# Designing a minibinder for a DUF2845 protein

How can a small helical protein grip a site that mixes charged side chains, exposed backbone and small nonpolar patches? That is the problem posed by this DUF2845 domain-containing protein from Pseudomonadota. Polar groups that give up water need new partners, while nonpolar surfaces need a close fit.

Target sequence: MKKLLLALFFVSAVSHAETTRVLDTRNYIVRIVEHCSEGEVSCQKISYTGTSKSNGKSIKLKGVSKSRMCGDGVTPCQFLGYEFKNGNVKYNVREDGTLEVIDRKGRVLVSERGEWQ

Starting binder, 70 residues: MRERIERYREELERLGLGPYFALLVRVLRSGLSPEDKAEFAAGAAHHARRRLSPERAAAYIEALEDLLVQ

Predicted starting complex, target first:
């Protein structure tokens, strides 16, 4: 009887193939979720969750992927990572494994190299 | 080259990768230098490994390397 409820739970999954990535830095755990199907060439529906290791508090943001453009200025040549905004504060999660937080005036509040898991 | 491109089109569209193939062809026929085309191919391969299932990633990467990289 109770095992039938578990089977129904598994049937309801799968509208989109989400990709989850985790960046582990000295002071933060950063979780990135890409909310696009595998068929999409560029995913601009990205979620960020940054959790402080010192106090356990989390910030949740929405953002986009970023790429360096080829010589024509419009073709993406190199995936650079992700960009998010919290008001006027920018959060960059770079493909090289760097978490960077920049305020409205361009001051770097956080710059930490971590490891993609 | 035209026959090879159509073969990849058929394969990639069957795998649900039509938009990926369309972008590949746009780059192939662009005025980008061979070096830029190779750099695009490397970045696209990284994307595919990150986002696509292994079978679909492998098919796309094969097309990228065969058509854009010398």
């Amino acid at each position: 009887m109770k095992k039938l409820l578990l089977a129904l739970f598994f049937v309801s999954a799968v509208s989109h193939a989400e990709t989850t990535r985790v960046l582990d830095t000295r002071n933060y755990i950063v979780r990135i979720v890409e909310h696009c199907s595998e068929g999409e060439v560029s995913c601009q529906k990205i979620s960020y969750t940054g959790t402080s290791k010192s106090n356990g508090k989390s910030i949740k943001l929405k953002g986009v992927s970023k790429s360096r453009m080829c010589g024509d200025g419009v073709t993406p040549c190199q995936f650079l990572g992700y960009e998010f905004k919290n008001g006027n504060v920018k959060y960059n999660v770079r493909e090289d494994g760097t978490l960077e937080v920049i305020d409205r005036k361009g001051r770097v509040l956080v710059s930490e190299r971590g490891e993609w898991q | 080259m035209r026959e090879r491109i159509e073969r990849y089109r058929e394969e990639l569209e069957r795998l649900g990768l039509g938009p990926y193939f369309a972008l590949l062809v746009r780059v192939l026929r662009s005025g980008l230098s061979p070096e830029d085309k190779a750099e695009f191919a490397a970045g696209a391969a990284h994307h595919a490994r990150r986002r696509l299932s292994p079978e679909r990633a492998a098919a796309y990467i094969e097309a990228l390397e065969d058509l854009l990289v010398q």

The target site includes an acidic loop (Ser37 to Ser42), a second loop (Cys70 to Pro76) and neighbouring strands. Below, target residues are labelled as such, and all others belong to the binder. Every structure and binding effect here is a computed estimate that experiments would have to confirm.

## Round 1

Q: Arg50, in helix 3, pairs with target Glu34, hydrogen-bonds to target Tyr82 and lies against target Arg21 and Phe79. Arg56, in helix 4, pairs with target Glu38. How would R50K/R56Q change the interaction?

A: It is predicted to weaken it, and no reliable bound arrangement emerges. Lysine keeps the charge at 50, so neutralizing 56 may be the cost, though neither change is tested alone.

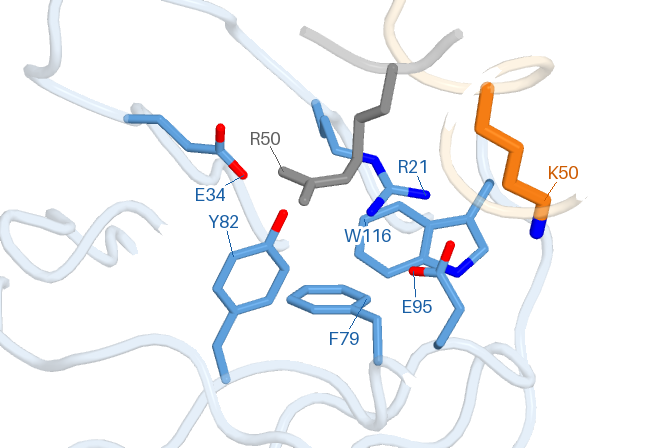
R50K, with the old side chain gray, the new one orange, and target residues including Arg21, Glu34, Phe79 and Tyr82 blue. These views use one predicted model apiece and draw its polar contacts as dashes; a bond that most other predictions lack is treated as absent in the text.

## Round 2

Q: Pro19, in helix 2, grazes target Gly39 and Val41. Loop residue Leu32 rests on target Cys70, Gly71, Asp72 and Thr75. What does P19L/L32R do to the interaction?

A: It is expected to loosen it. The binder's placement becomes uncertain, but a long, charged arginine may fit poorly where leucine sits.

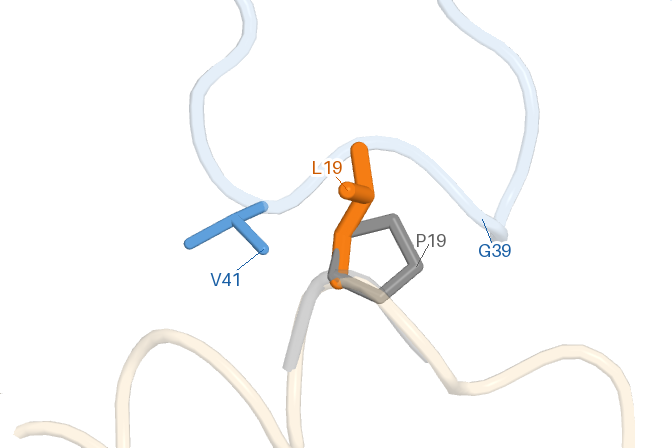
P19L, overlaid on the earlier design's pose, beside target Gly39 and Val41.

## Round 3

Q: Glu39, in helix 3, forms a salt bridge with target Arg68 and touches target Cys77. Loop residue Leu52 meets target Glu38. What is the expected outcome of E39D/L52F against the best design so far?

A: Likely comparable, so the starting design stays. Both new residues keep those contacts, although His47 loses its hydrogen bond to the target Val41 backbone. A shorter acid apparently still reaches its partner.

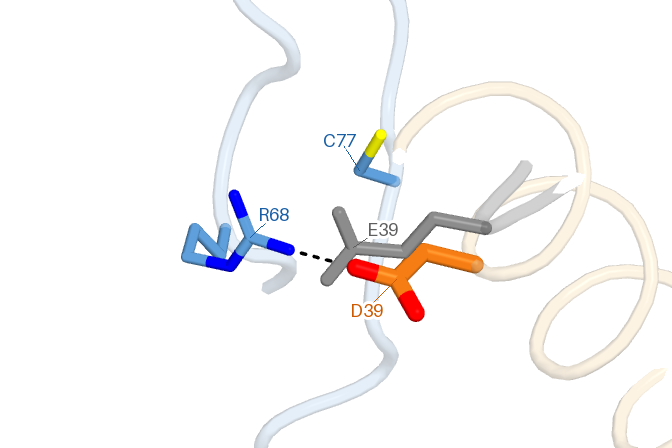
E39D beside target Arg68 and Cys77.

## Round 4

Q: Leu32 covers the target's second loop, and Glu39 pairs with target Arg68. Is L32F/E39V a gain, a loss or a wash?

A: A predicted loss, with no dependable model of the complex. Valine cannot keep the salt bridge as aspartate does, and phenylalanine may crowd the loop. Either could be responsible.

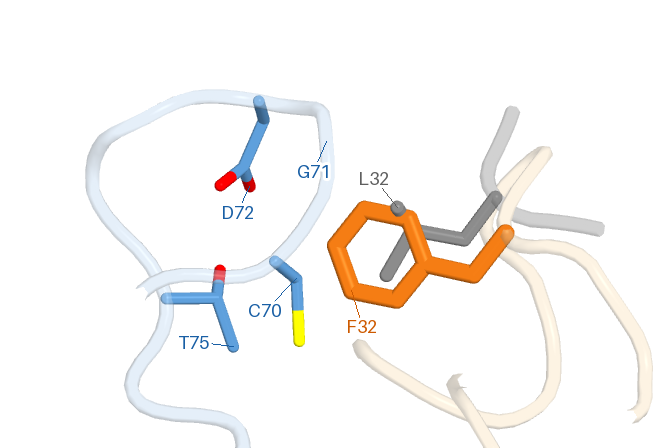
L32F beside target Cys70, Gly71, Asp72 and Thr75.

## Round 5

Q: His47, in helix 3, hydrogen-bonds to the target Val41 backbone. A turn away, Arg50 reaches target Glu34 and Tyr82. How would H47W/R50K affect binding?

A: The prediction is weaker binding. The new contacts cannot be placed with confidence. Tryptophan may be too bulky here, but R50K, shared with round 1, could also contribute.

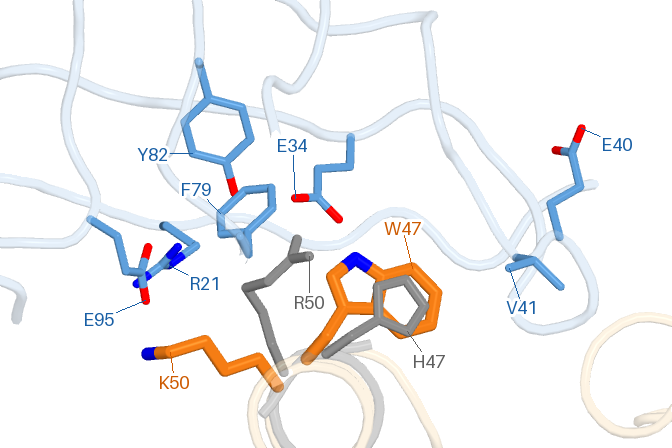
H47W/R50K, overlaid on the earlier design's pose, near target Glu34, Val41, Phe79 and Tyr82.

## Round 6

Q: Phe40, in helix 3, leans on target Thr75, and Leu52 on target Glu38. What does F40W/L52R do to the interaction?

A: It loosens the modelled interaction and leaves the docking unresolved. Arginine near a glutamate looks reasonable, so the larger ring at 40 is a plausible but unproven cause.

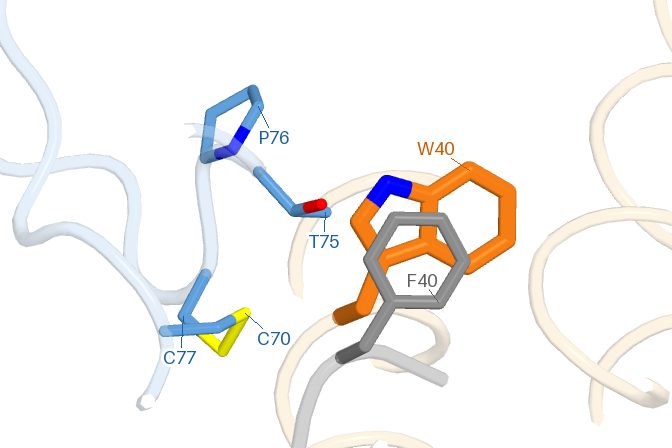
F40W beside target Cys70, Thr75, Pro76 and Cys77.

## Round 7

Q: Pro19 skims the target's acidic loop. Arg50 pairs with target Glu34 but also sits near the like charge of target Arg21. How is P19V/R50L expected to compare with the best design so far?

A: Likely about equal, and it is not kept. Val19 makes the same light contact, while Leu50 retains only the packing against target Arg21. Relief from charge repulsion may offset the lost polar bonds.

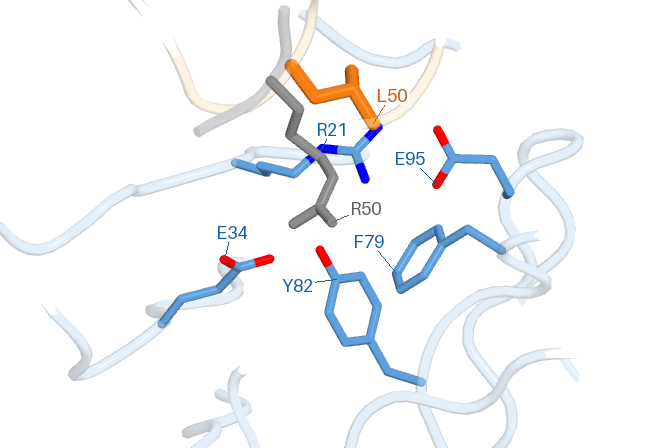
R50L among target Arg21, Glu34, Phe79 and Tyr82.

## Round 8

Q: Pro19 brushes target Gly39 and Val41, and His47 bonds to the backbone of that same valine. P19A/H47Q: gain, loss or wash?

A: A large predicted gain, and both changes carry forward. Ala19 still makes only light contact, while Gln47 settles against target Phe79. Arg51 trades its hydrogen bond to the target Cys36 backbone for bonds to the backbone of target Glu40 and Val41, and His46 loses its packing against target Glu95. The pair may let Arg51 engage the acidic loop better, though neither change can take sole credit.

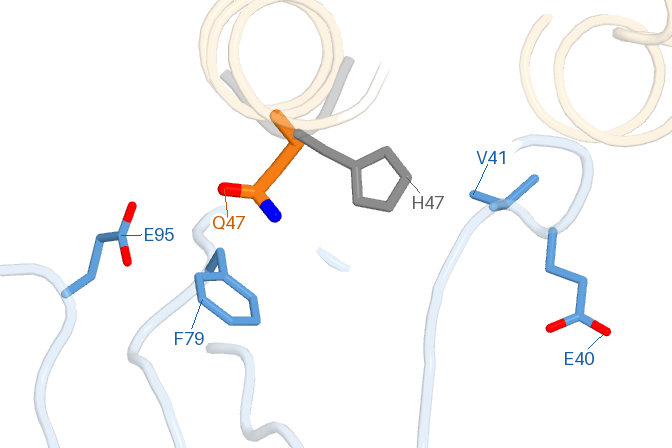
H47Q among target Glu40, Val41, Phe79 and Glu95.

## Round 9

Q: His46, in helix 3, hydrogen-bonds to target Glu95, while Arg50 contacts target Arg21 and Glu34. How would H46R/R50D change the interaction?

A: It is predicted to weaken it greatly, and no trustworthy placement is found. Unlike the neutral leucine of round 7, Asp50 may repel target Glu34. Arg46 may also fit poorly.

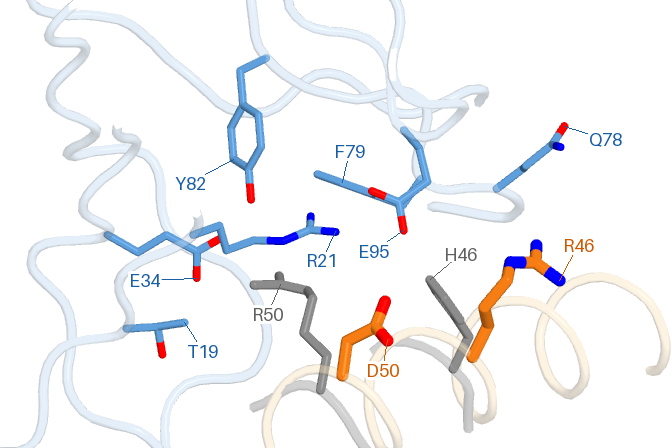
H46R/R50D near target Arg21, Glu34, Phe79 and Glu95.

## Round 10

Q: Leu32 now lies against target Cys70, Asp72 and Thr75, and Leu52 against target Glu38. What does L32P/L52Y do to binding?

A: It loosens predicted binding sharply. Pro32 only grazes target Asp72, and Tyr52 hardly reaches target Glu38. Phe40 also leaves target Thr75, and Arg51 releases target Val41. Lost packing probably outweighs additions such as a hydrogen bond from Gln47 to target Glu95.

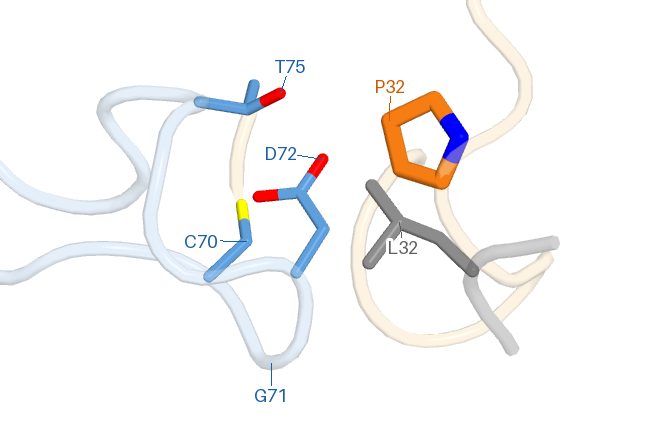
L32P beside target Cys70, Gly71, Asp72 and Thr75.

## Round 11

Q: Tyr20, in helix 2, lies along target Glu38 to Val41, hydrogen-bonding to the backbone of target Glu38 and Glu40. Arg56 pairs with target Glu38. What outcome is expected for Y20W/R56K?

A: Likely improved over the best design so far, and both changes are kept. Trp20 holds the backbone bond to target Glu38 and covers target Gly39 and Val41, while Lys56 preserves the salt bridge. The broader ring may fit the loop better, but no added contact explains the gain.

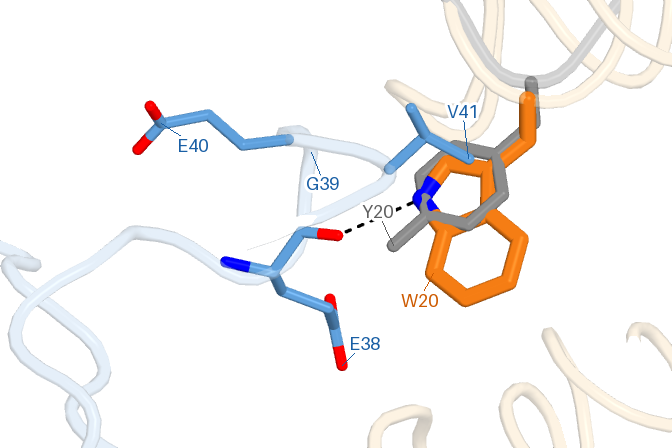
Y20W beside target Glu38, Gly39, Glu40 and Val41.

## Round 12

Q: Arg2, in helix 1, has no lasting target contact. Gly43, in helix 3, just reaches target Cys77. Is R2E/G43S a gain, a loss or a wash?

A: A computed wash, so neither change is kept. Glu2 stays unengaged, and Ser43 hydrogen-bonds to the target Phe79 backbone. That benefit may be cancelled as Phe40 leaves target Thr75 and Arg51 loses its salt bridge with target Glu34.

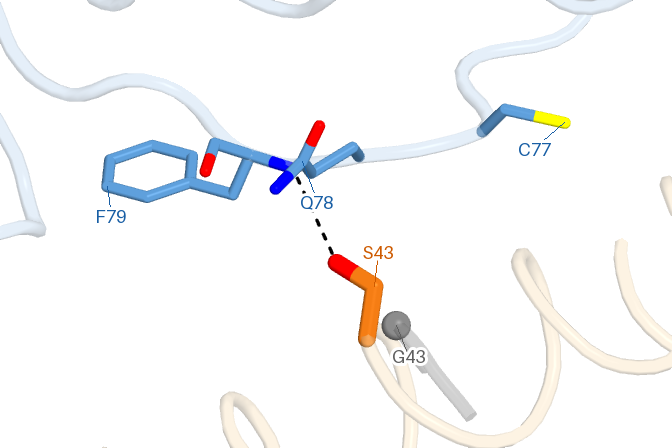
G43S beside target Cys77, Gln78 and Phe79.

## Round 13

Q: Leu23, in helix 2, lightly touches target Val41, and Phe40 rests on target Thr75. How would L23Q/F40R alter the interaction?

A: It is expected to weaken it substantially. Gln23 keeps the light contact. Arg40 bonds to the target Pro76 backbone and lies against target Pro76 and Cys77. Meanwhile Leu32 leaves target Thr75, and Gln47 shifts from target Phe79 to target Val41. Making both nonpolar residues polar may disturb packing.

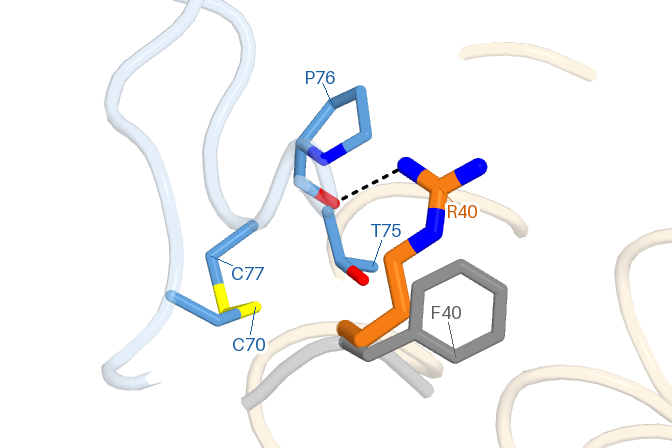
F40R beside target Cys70, Thr75, Pro76 and Cys77.

## Round 14

Q: Phe21, in helix 2, makes no consistent target contact, while Phe40 meets target Thr75. What does F21W/F40R do to the interaction?

A: It loosens it in the prediction. Trp21 remains unengaged. Arg40 forms a salt bridge with target Asp72 and touches target Cys70 and Cys77, but Leu32 loses target Cys70 and Thr75. The new charge pair apparently does not repay the lost packing.

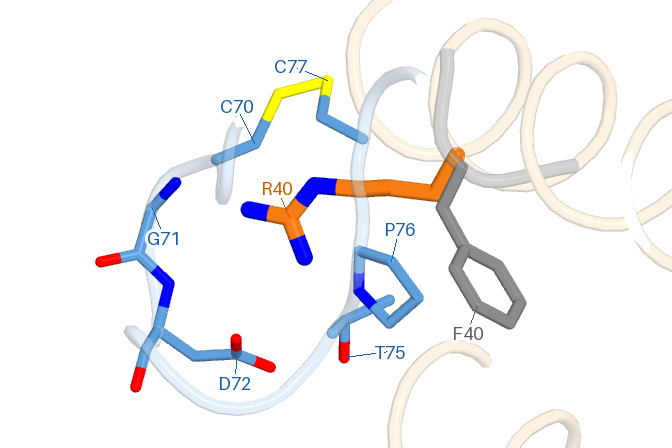
F40R near target Cys70, Asp72, Thr75 and Cys77.

## Round 15

Q: Arg2 has no regular partner on the target, and Phe40 sits on target Thr75. How is R2E/F40R expected to compare with the best design so far?

A: Likely much impaired. Glu2 finds no partner, Arg40 bonds to the target Pro76 backbone and touches target Cys77, and Gln47 again leaves target Phe79. Because R2E is tolerated in round 12, F40R is the probable cause.

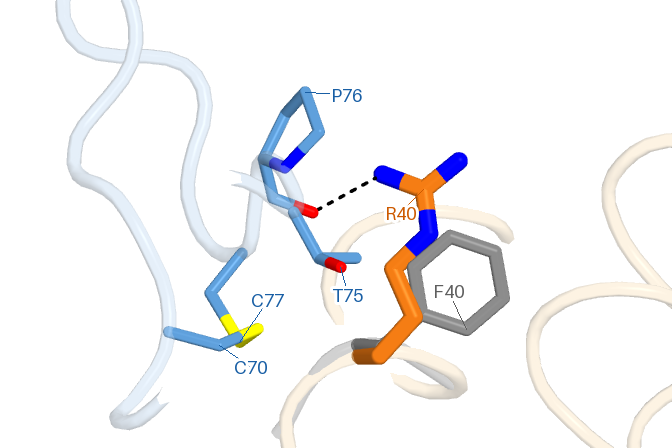
F40R with target Cys70, Thr75, Pro76 and Cys77.

## Round 16

Q: Arg4, in helix 1, makes no persistent target contact, whereas Phe40 touches target Thr75. R4K/F40R: gain, loss or wash?

A: A large predicted loss. Lys4 stays unengaged, and Arg40 keeps the contact with target Thr75, though Leu32 loses it. Arginine at 40 accompanies a loss whichever contacts it makes, suggesting that the nonpolar ring itself matters, perhaps also to the binder's own fold.

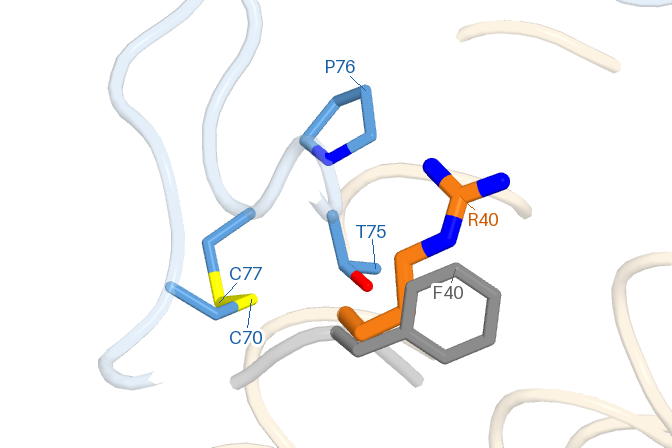
F40R alongside target Cys70, Thr75, Pro76 and Cys77.

## What this target wants from a binder

The best design overall carries P19A/Y20W/H47Q/R56K, from rounds 8 and 11. It is predicted to bind far better than the start, with a confidently modelled interface.

Final sequence: MRERIERYREELERLGLGAWFALLVRVLRSGLSPEDKAEFAAGAAHQARRRLSPEKAAAYIEALEDLLVQ

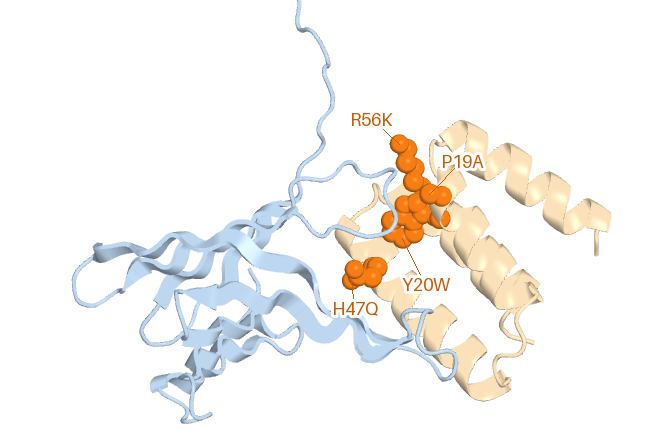
The final complex, with the target pale blue, the binder pale orange and side chains that differ from the start as orange spheres.

At the target's acidic loop, the predictions favor an aromatic hydrogen-bond donor and positive charges. Trp20 covers target Gly39 and Val41, Arg51 bonds to the loop backbone and pairs with target Glu34, and Leu52, Ser53 and Lys56 surround target Glu38. Small Ala19 is favored together with Gln47, which rests on target Phe79. Like Trp20 and Lys56, they are supported only as a pair.

At the target's second loop, the predictions favor nonpolar Leu32 and Phe40, with Asp36 bonding to the target Gly71 backbone. On the strands, an acid at 39 meets target Arg68, and His46 bonds to target Glu95. Position 50 appears to accept leucine as well as arginine.

The predictions argue most consistently against arginine at 40. With less certainty, they disfavor replacing Leu32, placing tryptophan at 40 or 47, putting an acid at 50, or removing the charge at 39 or 56. An added hydrogen bond or salt bridge does not by itself mean better predicted binding.